# Side-chain replacements in a minibinder against a glutaredoxin family protein

The target is a glutaredoxin family protein from *Sessilibacter corallicola*.

Target sequence: MSGNKQLILFTTVGCTLCNKAKIELWPVLSEFGLTLVEYDIIDSEVLTPLLATRIPAIALNSNLLDAHYLDDLVDSLPVNQSSELTPETPKIPPQLAEQMMCWPFATADVSAWIKSLKSL

Starting binder sequence: SKDHRNAALKAAFRRAVKKFMKNRKKHKKNWKKLKAAYLETIEKFAELDDPEAKAFVEEMYEILGL

This is the structural model for those sequences.
């Protein structure tokens, strides 16, 4: 018996694009036998600044909600050595970016993305 | 554009910044990195073509003590 496969939807209250994202995701959940887990990014002080301008976003079978993983994620952020004169947007750490697809996406885009991931 | 969809994101983010500042001691060694990430995200809101964006950004800077 394989473990549950979870598609995590990163969202927040009042995100109207997140409602549109769920419409696109519904057929993908059925196609791949996935359980949708909606996560309000406000519940994470780490994910909020990284994802606030990128929701709706999705990730598959991810430890993104694990506290130890999030601590490691913060450790991977660039040190602010270049001063704050022109703050660069920190790139989403590569291990997070590899697990995520950010809006916009359509059903076919999500299906292709899942097929490209090793775990499926 | 003057998209009302952004108003909910700003309200949620305002709550998050206030919560982040209340939890300052929790973040000890990571405080500077996380604060920089919040600042960069706040500046993304400043790039919106939204007449309320500048006031929102100024409010966020005040909350962050800048």
């Amino acid at each position: 018996m394989s473990g549950n496969k979870q598609l995590i939807l990163f969202t927040t209250v009042g995100c109207t694009l997140c409602n549109k994202a769920k419409i696109e995701l519904w057929p993908v959940l059925s196609e791949f036998g996935l359980t949708l887990v909606e996560y309000d990014i406000i519940d994470s002080e780490v994910l909020t600044p990284l994802l606030a301008t990128r929701i709706p976003a999705i990730a598959l079978n991810s430890n993104l909600l694990d506290a130890h993983y999030l601590d490691d994620l913060v450790d991977s952020l660039p040190v602010n050595q270049s001063s704050e004169l022109t703050p660069e947007t920190p790139k989403i750490p590569p291990q997070l970016a590899e697990q995520m697809m950010c809006w916009p996406f359509a059903t076919a885009d999500v299906s292709a993305w899942i097929k490209s991931l090793k775990s499926l | 554009s003057k998209d009302h969809r952004n108003a909910a994101l700003k309200a949620a983010f305002r709550r998050a910044v206030k919560k982040f500042m209340k939890n300052r001691k929790k973040h000890k060694k990571n405080w500077k990195k996380l604060k920089a990430a919040y600042l960069e995200t706040i500046e993304k809101f400043a790039e919106l073509d939204d007449p309320e964006a500048k006031a929102f950004v100024e409010e966020m800077y005040e909350i962050l003590g800048l």

All structures and outcomes here are computed predictions, plausible but untested by experiment.

1. The first variant combines Phe20Tyr in the binder's helix 1 with Ala37Lys and Glu40Tyr in helix 2. In the starting design, our first parent, Phe20 grazes target Glu45, Ala37 rests on target Pro49, and Glu40 lies against target Thr89 and Pro90. The variant scores far below the parent and is dropped. It has no reliable placement on the target. A lysine may not fit where alanine meets Pro49, but the three replacements cannot be judged separately.

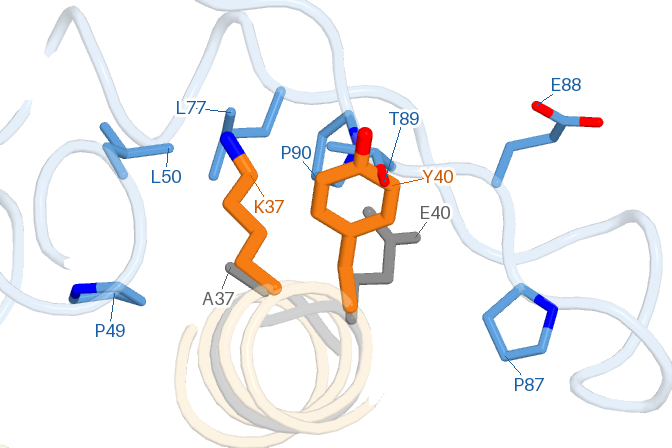
Glu40Tyr and Ala37Lys overlaid on the parent's pose, with old side chains gray, new ones orange, and target residues, including Pro49, Thr89 and Pro90, blue. The close-ups each come from a single predicted structure, whose polar contacts are dashed; the discussion ignores those that don't recur across predictions.

2. Arg5Tyr changes a loop residue near the binder's N-terminus that only brushes target Thr16 and Leu17. Predicted affinity increases, and this variant becomes the parent. Tyr5 lies against target Cys15 and Leu17 and hydrogen-bonds to the backbone of target Ile55. This largely nonpolar patch probably suits an uncharged side chain better than arginine.

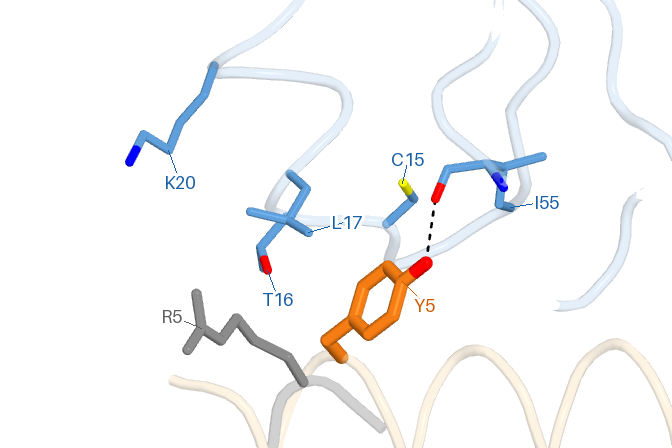
Arg5Tyr beside target Cys15, Thr16, Leu17 and Ile55.

3. In helix 2, Asn30Arg replaces a residue that leans on target Val74. The modelled interaction gets stronger, so Arg30 is carried forward. It keeps the valine contact and forms salt bridges with target Asp71 and Asp75, while binder Lys29 gives up its own bridge to Asp75. Arginine's reach and broad, positively charged tip likely let it serve both carboxylates at once.

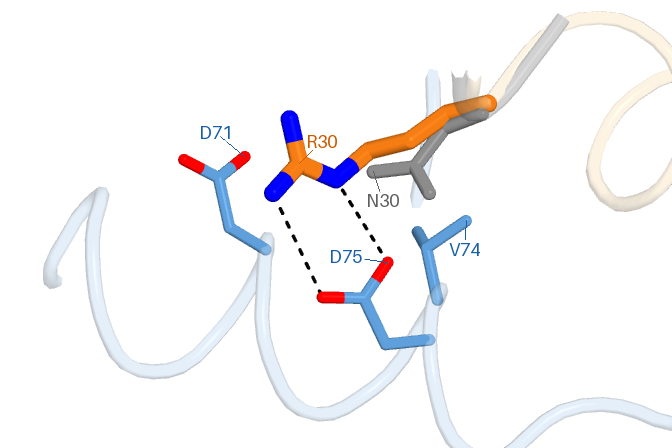
Asn30Arg with target Asp71, Val74 and Asp75.

4. Next come Tyr5Arg, Ala16Lys and Tyr38Arg together. In the parent, Tyr5 touches target Cys15, and Ala16 in helix 1 sits against target Ile42 and Thr48. Tyr38 in helix 2 covers target Glu45, Thr48 and Pro49 and hydrogen-bonds to the Glu45 backbone. The combination is predicted to be severely damaging and is discarded. No dependable complex emerges. Long, charged side chains may fit poorly at 16 and 38, though the variant also undoes the earlier gain at 5.

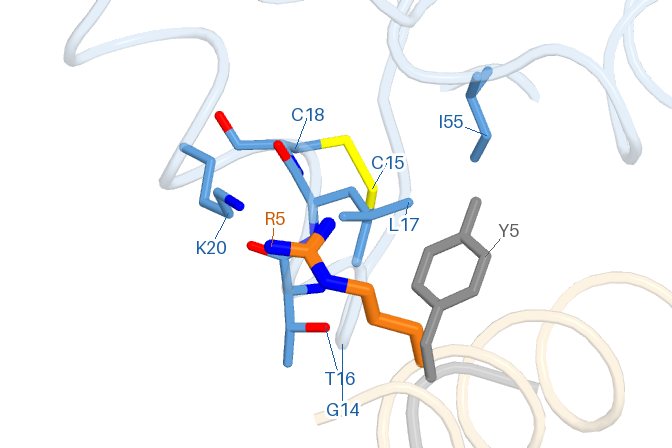
Tyr5Arg overlaid on the parent's pose, near target Cys15, Leu17 and Ile55.

5. Ala16Met enlarges the side chain facing target Ile42 and Thr48, while Ala36Gly removes a helix 2 methyl group that skims target Gln81. This variant is predicted to bind more weakly, and the parent stays. Met16 reaches target Ser44 and Glu45 as well, but the binder shifts and its Asn23 loses a hydrogen bond to Glu45. The extra bulk may displace helix 1, or the glycine may loosen helix 2.

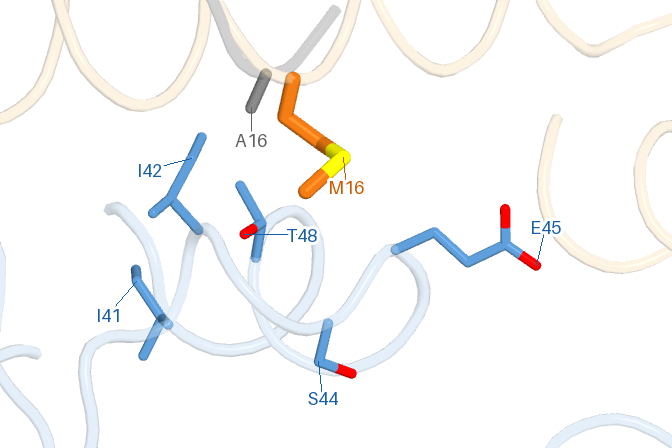
Ala16Met among target Ile42, Ser44, Glu45 and Thr48.

6. Leu9Ala shortens a helix 1 residue in light contact with target Thr12, Ala52 and Ile55. It scores below the parent, so leucine remains. Ala9 retains only a glancing contact with Ala52. Even a loosely seated leucine may usefully fill space and shield nonpolar surface from water.

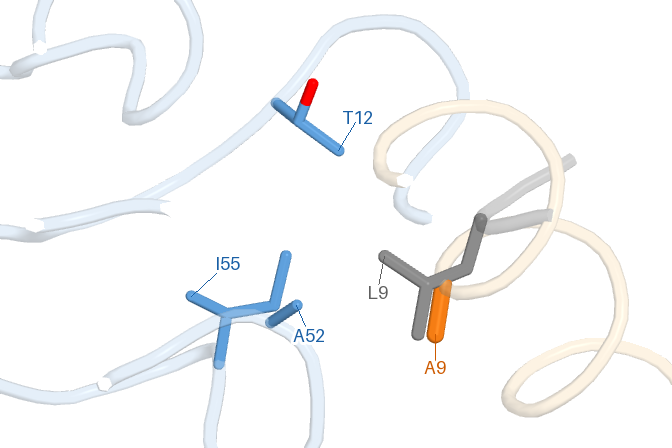
Leu9Ala with target Thr12, Ala52 and Ile55.

7. Here Leu9Ala is joined by Ala37Gly and Phe45Leu in helix 2. Leu9 has the light contacts just described, Ala37 rests on target Pro49, and Phe45 has no consistent partner on the target. Predicted affinity decreases sharply, and none of the replacements is kept. Ala9 just reaches target Val13 and Gly14, Gly37 hardly meets Pro49, and Leu45 remains unengaged. Binder Thr41 also loses its packing and hydrogen bond with Pro49. A loosened grip around that proline plausibly adds to the cost of Leu9Ala.

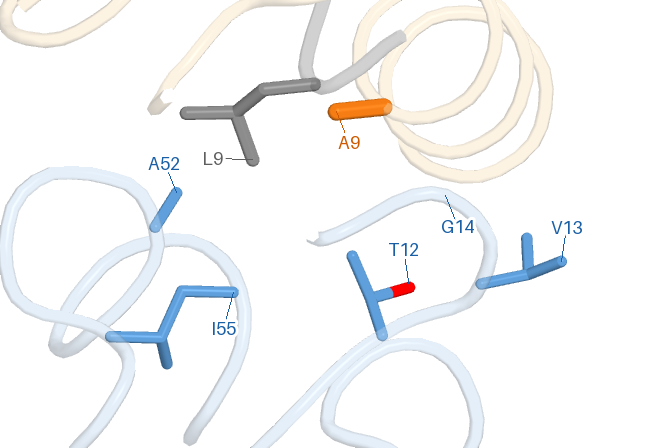
Leu9Ala near target Thr12, Val13, Gly14, Ala52 and Ile55.

8. Ala16Pro alters only the helix 1 alanine that meets target Ile42 and Thr48. The modelled interaction gets much weaker, leaving the parent in place. The binder cannot be positioned with confidence. Proline lacks the amide hydrogen needed for helical hydrogen bonding, so it probably distorts helix 1 just where it meets the target.

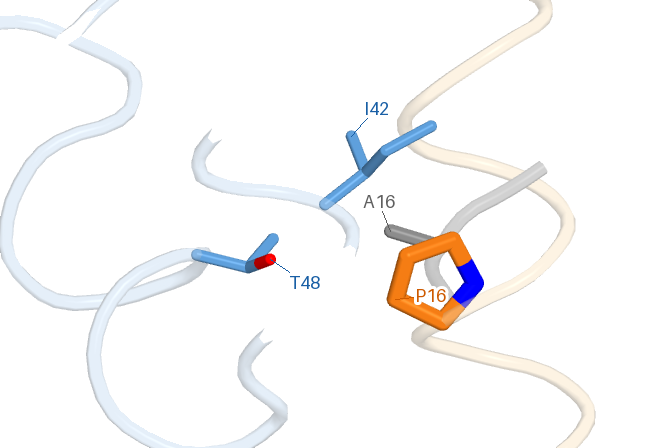
Ala16Pro with target Ile42 and Thr48.

9. This variant carries Ala16Glu, Tyr38Phe and Thr41Asn. Ala16 faces target Ile42 and Thr48, while Tyr38 and Thr41 in helix 2 hydrogen-bond to the target backbone at Glu45 and Pro49, respectively. It scores far below the parent and is set aside. There is no trustworthy complex to inspect. Any of the three could contribute: glutamate brings negative charge near an acidic stretch, phenylalanine lacks the bonding hydroxyl, and asparagine has a different hydrogen-bonding geometry from threonine.

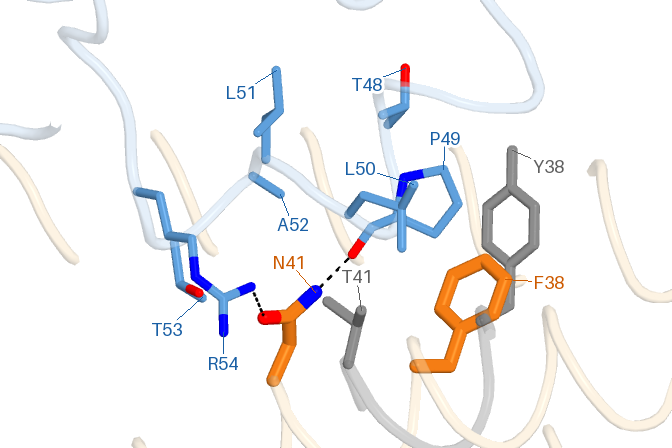
Thr41Asn and Tyr38Phe near target Thr48, Pro49, Ala52 and Thr53.

10. Glu40Lys reverses the charge of a helix 2 residue that, in the current parent, only grazes target Gln81. The replacement is predicted to be tolerated, with essentially no change, and is not adopted. Lys40 lies along target Glu88 and Pro90 but forms no salt bridge. These contacts with a target loop apparently add little in this background.

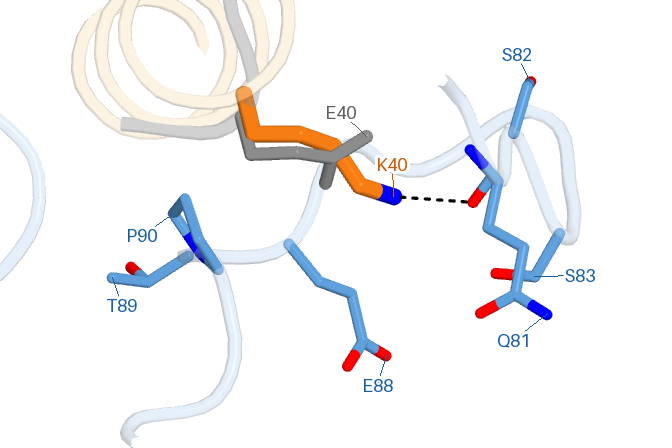
Glu40Lys beside target Gln81, Glu88, Thr89 and Pro90.

11. Tyr5Leu, Ala8Glu and Lys44His span the binder's loop, helix 1 and helix 2. Tyr5 contacts target Cys15, Ala8 sits on target Gly14, and Lys44 just reaches target Thr53. The set is predicted to be advantageous and gives the new parent. His44 settles against Thr53 and Glu8 against target Val13, whereas Leu5 finds no lasting partner and binder Ala16 loses touch with target Thr48. The new packing may outweigh those losses, but no single replacement can take the credit.

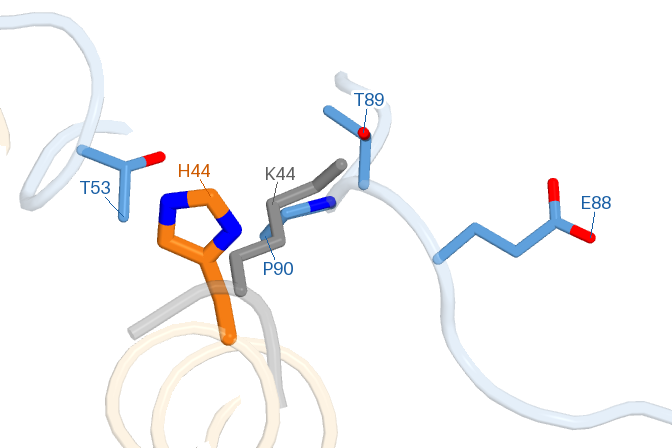
Lys44His with target Thr53, Glu88, Thr89 and Pro90.

12. Ala16Gly is paired with Glu40Lys. In this parent, Ala16 contacts target Ile42 and Glu40 contacts target Pro90. The variant is predicted to bind more tightly, and both replacements are carried forward. Lys40 hydrogen-bonds to the backbone of target Thr86 and lies along Thr89 and Pro90, with binder His44 also reaching Thr89. Gly16 scarcely meets Ile42, but binder Lys19 gains a hydrogen bond to the backbone of target Asp43. Since Glu40Lys alone is neutral in the earlier parent, glycine may let helix 1 seat better, or lysine may work better beside His44.

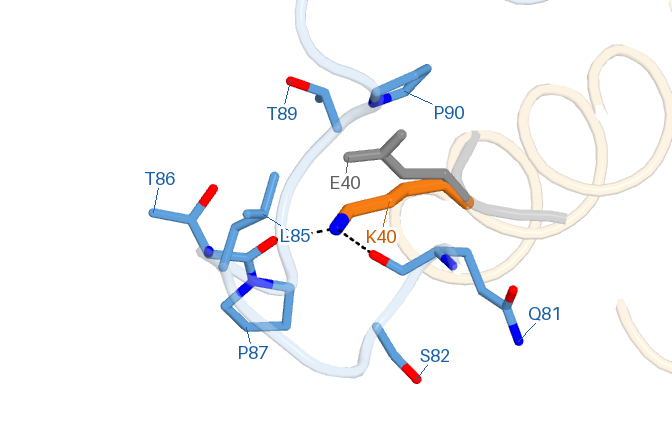
Glu40Lys with target Thr86, Pro87, Thr89 and Pro90.

13. Leu9Ile swaps in an isomer where the helix 1 leucine now skims target Thr12, Val13 and Gly14. Predicted affinity decreases, and the parent is retained. Ile9 engages target Ile55, but the binder shifts. Despite other new contacts, its Asn6 and Lys19 lose their hydrogen bonds to the target backbone at Gly14 and Asp43. Branching closer to the main chain may force a less favorable seating of the helix.

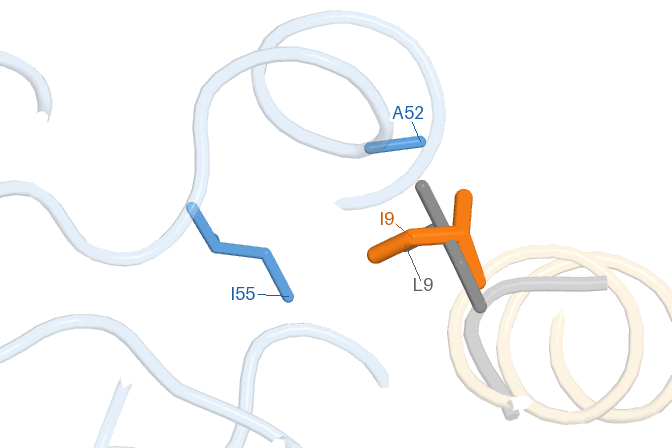
Leu9Ile near target Ala52 and Ile55, with the parent overlaid on the variant's pose.

14. Lys33Glu reverses a charge in helix 2. Lys33 runs across target Val74, Asp75, Leu77 and Val79 and hydrogen-bonds to the backbones of Asp75 and Leu77. The modelled interaction gets far weaker, so lysine stays. Glu33 keeps only the packing with Leu77, and binder Arg30 loses its hydrogen bond to the backbone of target Asp71. Lysine likely caps carbonyl oxygens exposed at the end of a target helix. Glutamate cannot donate those bonds and is probably repelled by Asp75.

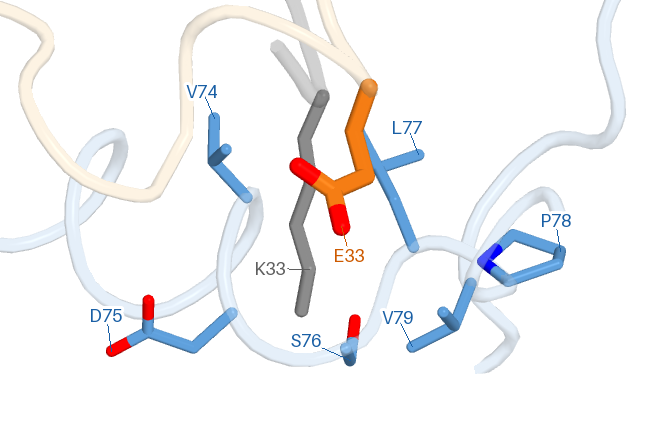
Lys33Glu among target Val74, Asp75, Leu77 and Val79.

15. Ala12Ile, Arg30His and Phe45Ile are made together. Ala12 in helix 1 lightly touches target Thr12, Val13 and Ile42, Arg30 bridges target Asp71 and Asp75, and Phe45 now rests on target Thr53. The variant scores far below the parent and is dropped. Ile12 contacts target Thr12, Ile41 and Ile55, Ile45 still meets Thr53, and the binder shifts. His30 hydrogen-bonds to Asp75 but makes neither salt bridge. Lost charge pairing and added bulk at 12 are both plausible causes.

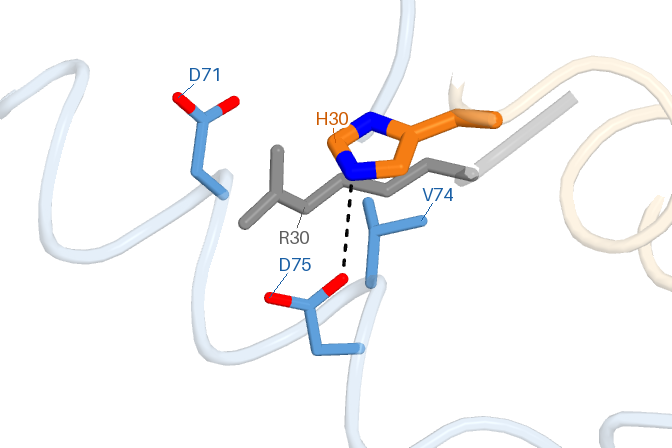
Arg30His with target Asp71, Val74 and Asp75.

16. Lys33Met and Tyr38Val put nonpolar side chains at two helix 2 positions. Lys33 hydrogen-bonds to the target backbone at Asp75 and Leu77, and Tyr38 does so at Glu45 while covering Thr48 and Pro49. The pair is predicted to be highly damaging and is not kept. No well-defined complex results. Neither new side chain can donate a hydrogen bond and valine lacks tyrosine's reach, which likely matters, though their shares cannot be separated.

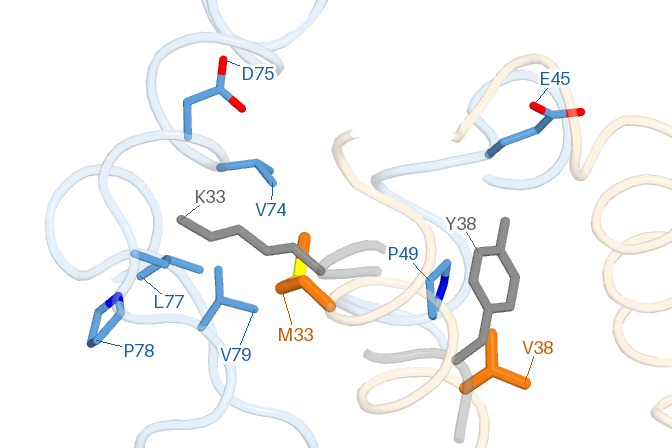
Lys33Met and Tyr38Val with target Glu45, Pro49, Asp75 and Leu77.

The best design is variant 12, which scores far above the start and has a confidently predicted interface. Its net replacements are Arg5Leu, Ala8Glu, Ala16Gly, Asn30Arg, Glu40Lys and Lys44His.

Final binder sequence: SKDHLNAELKAAFRRGVKKFMKNRKKHKKRWKKLKAAYLKTIEHFAELDDPEAKAFVEEMYEILGL

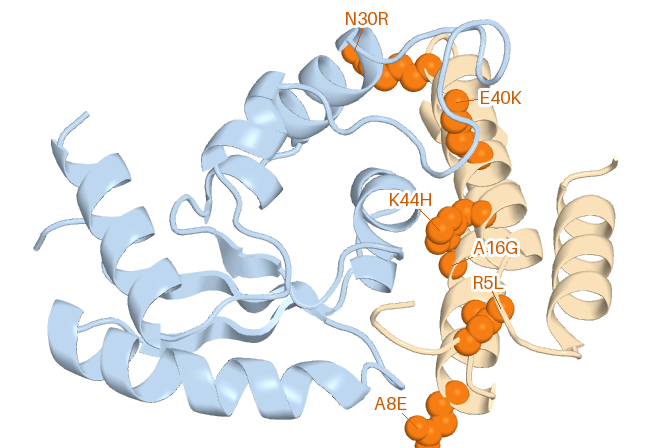
The final complex, with the target pale blue, the binder pale orange, and side chains that differ from the start as orange spheres.

The predictions favor a binder whose helix 2 offers long, positively charged side chains to the target's Asp71 to Val79 stretch: Arg30 for the aspartates and Lys33 for the backbone carbonyls. Single replacements support both. Around target Glu45 and Pro49, they favor a compact Ala37 and the hydroxyl-bearing Tyr38 and Thr41, although that evidence comes from combined replacements. Binder Lys40 and His44 extend the interface to target Thr53 and the Thr86 to Pro90 loop, with no individual benefit established.

On helix 1, the predictions prefer leucine at 9 over alanine or isoleucine, and appear to favor alanine or glycine at 16, opposite target Ile42. Binder Phe13 contacts target Thr48 and Ala52, and binder Asn23 and His27 hydrogen-bond to target Glu45, but these positions are untested. In the binder's loop, position 5 seems better uncharged. The main things to avoid are proline and probably bulk at 16, negative charge at 33, and replacements that give up hydrogen bonds to the target's backbone in exchange for extra packing.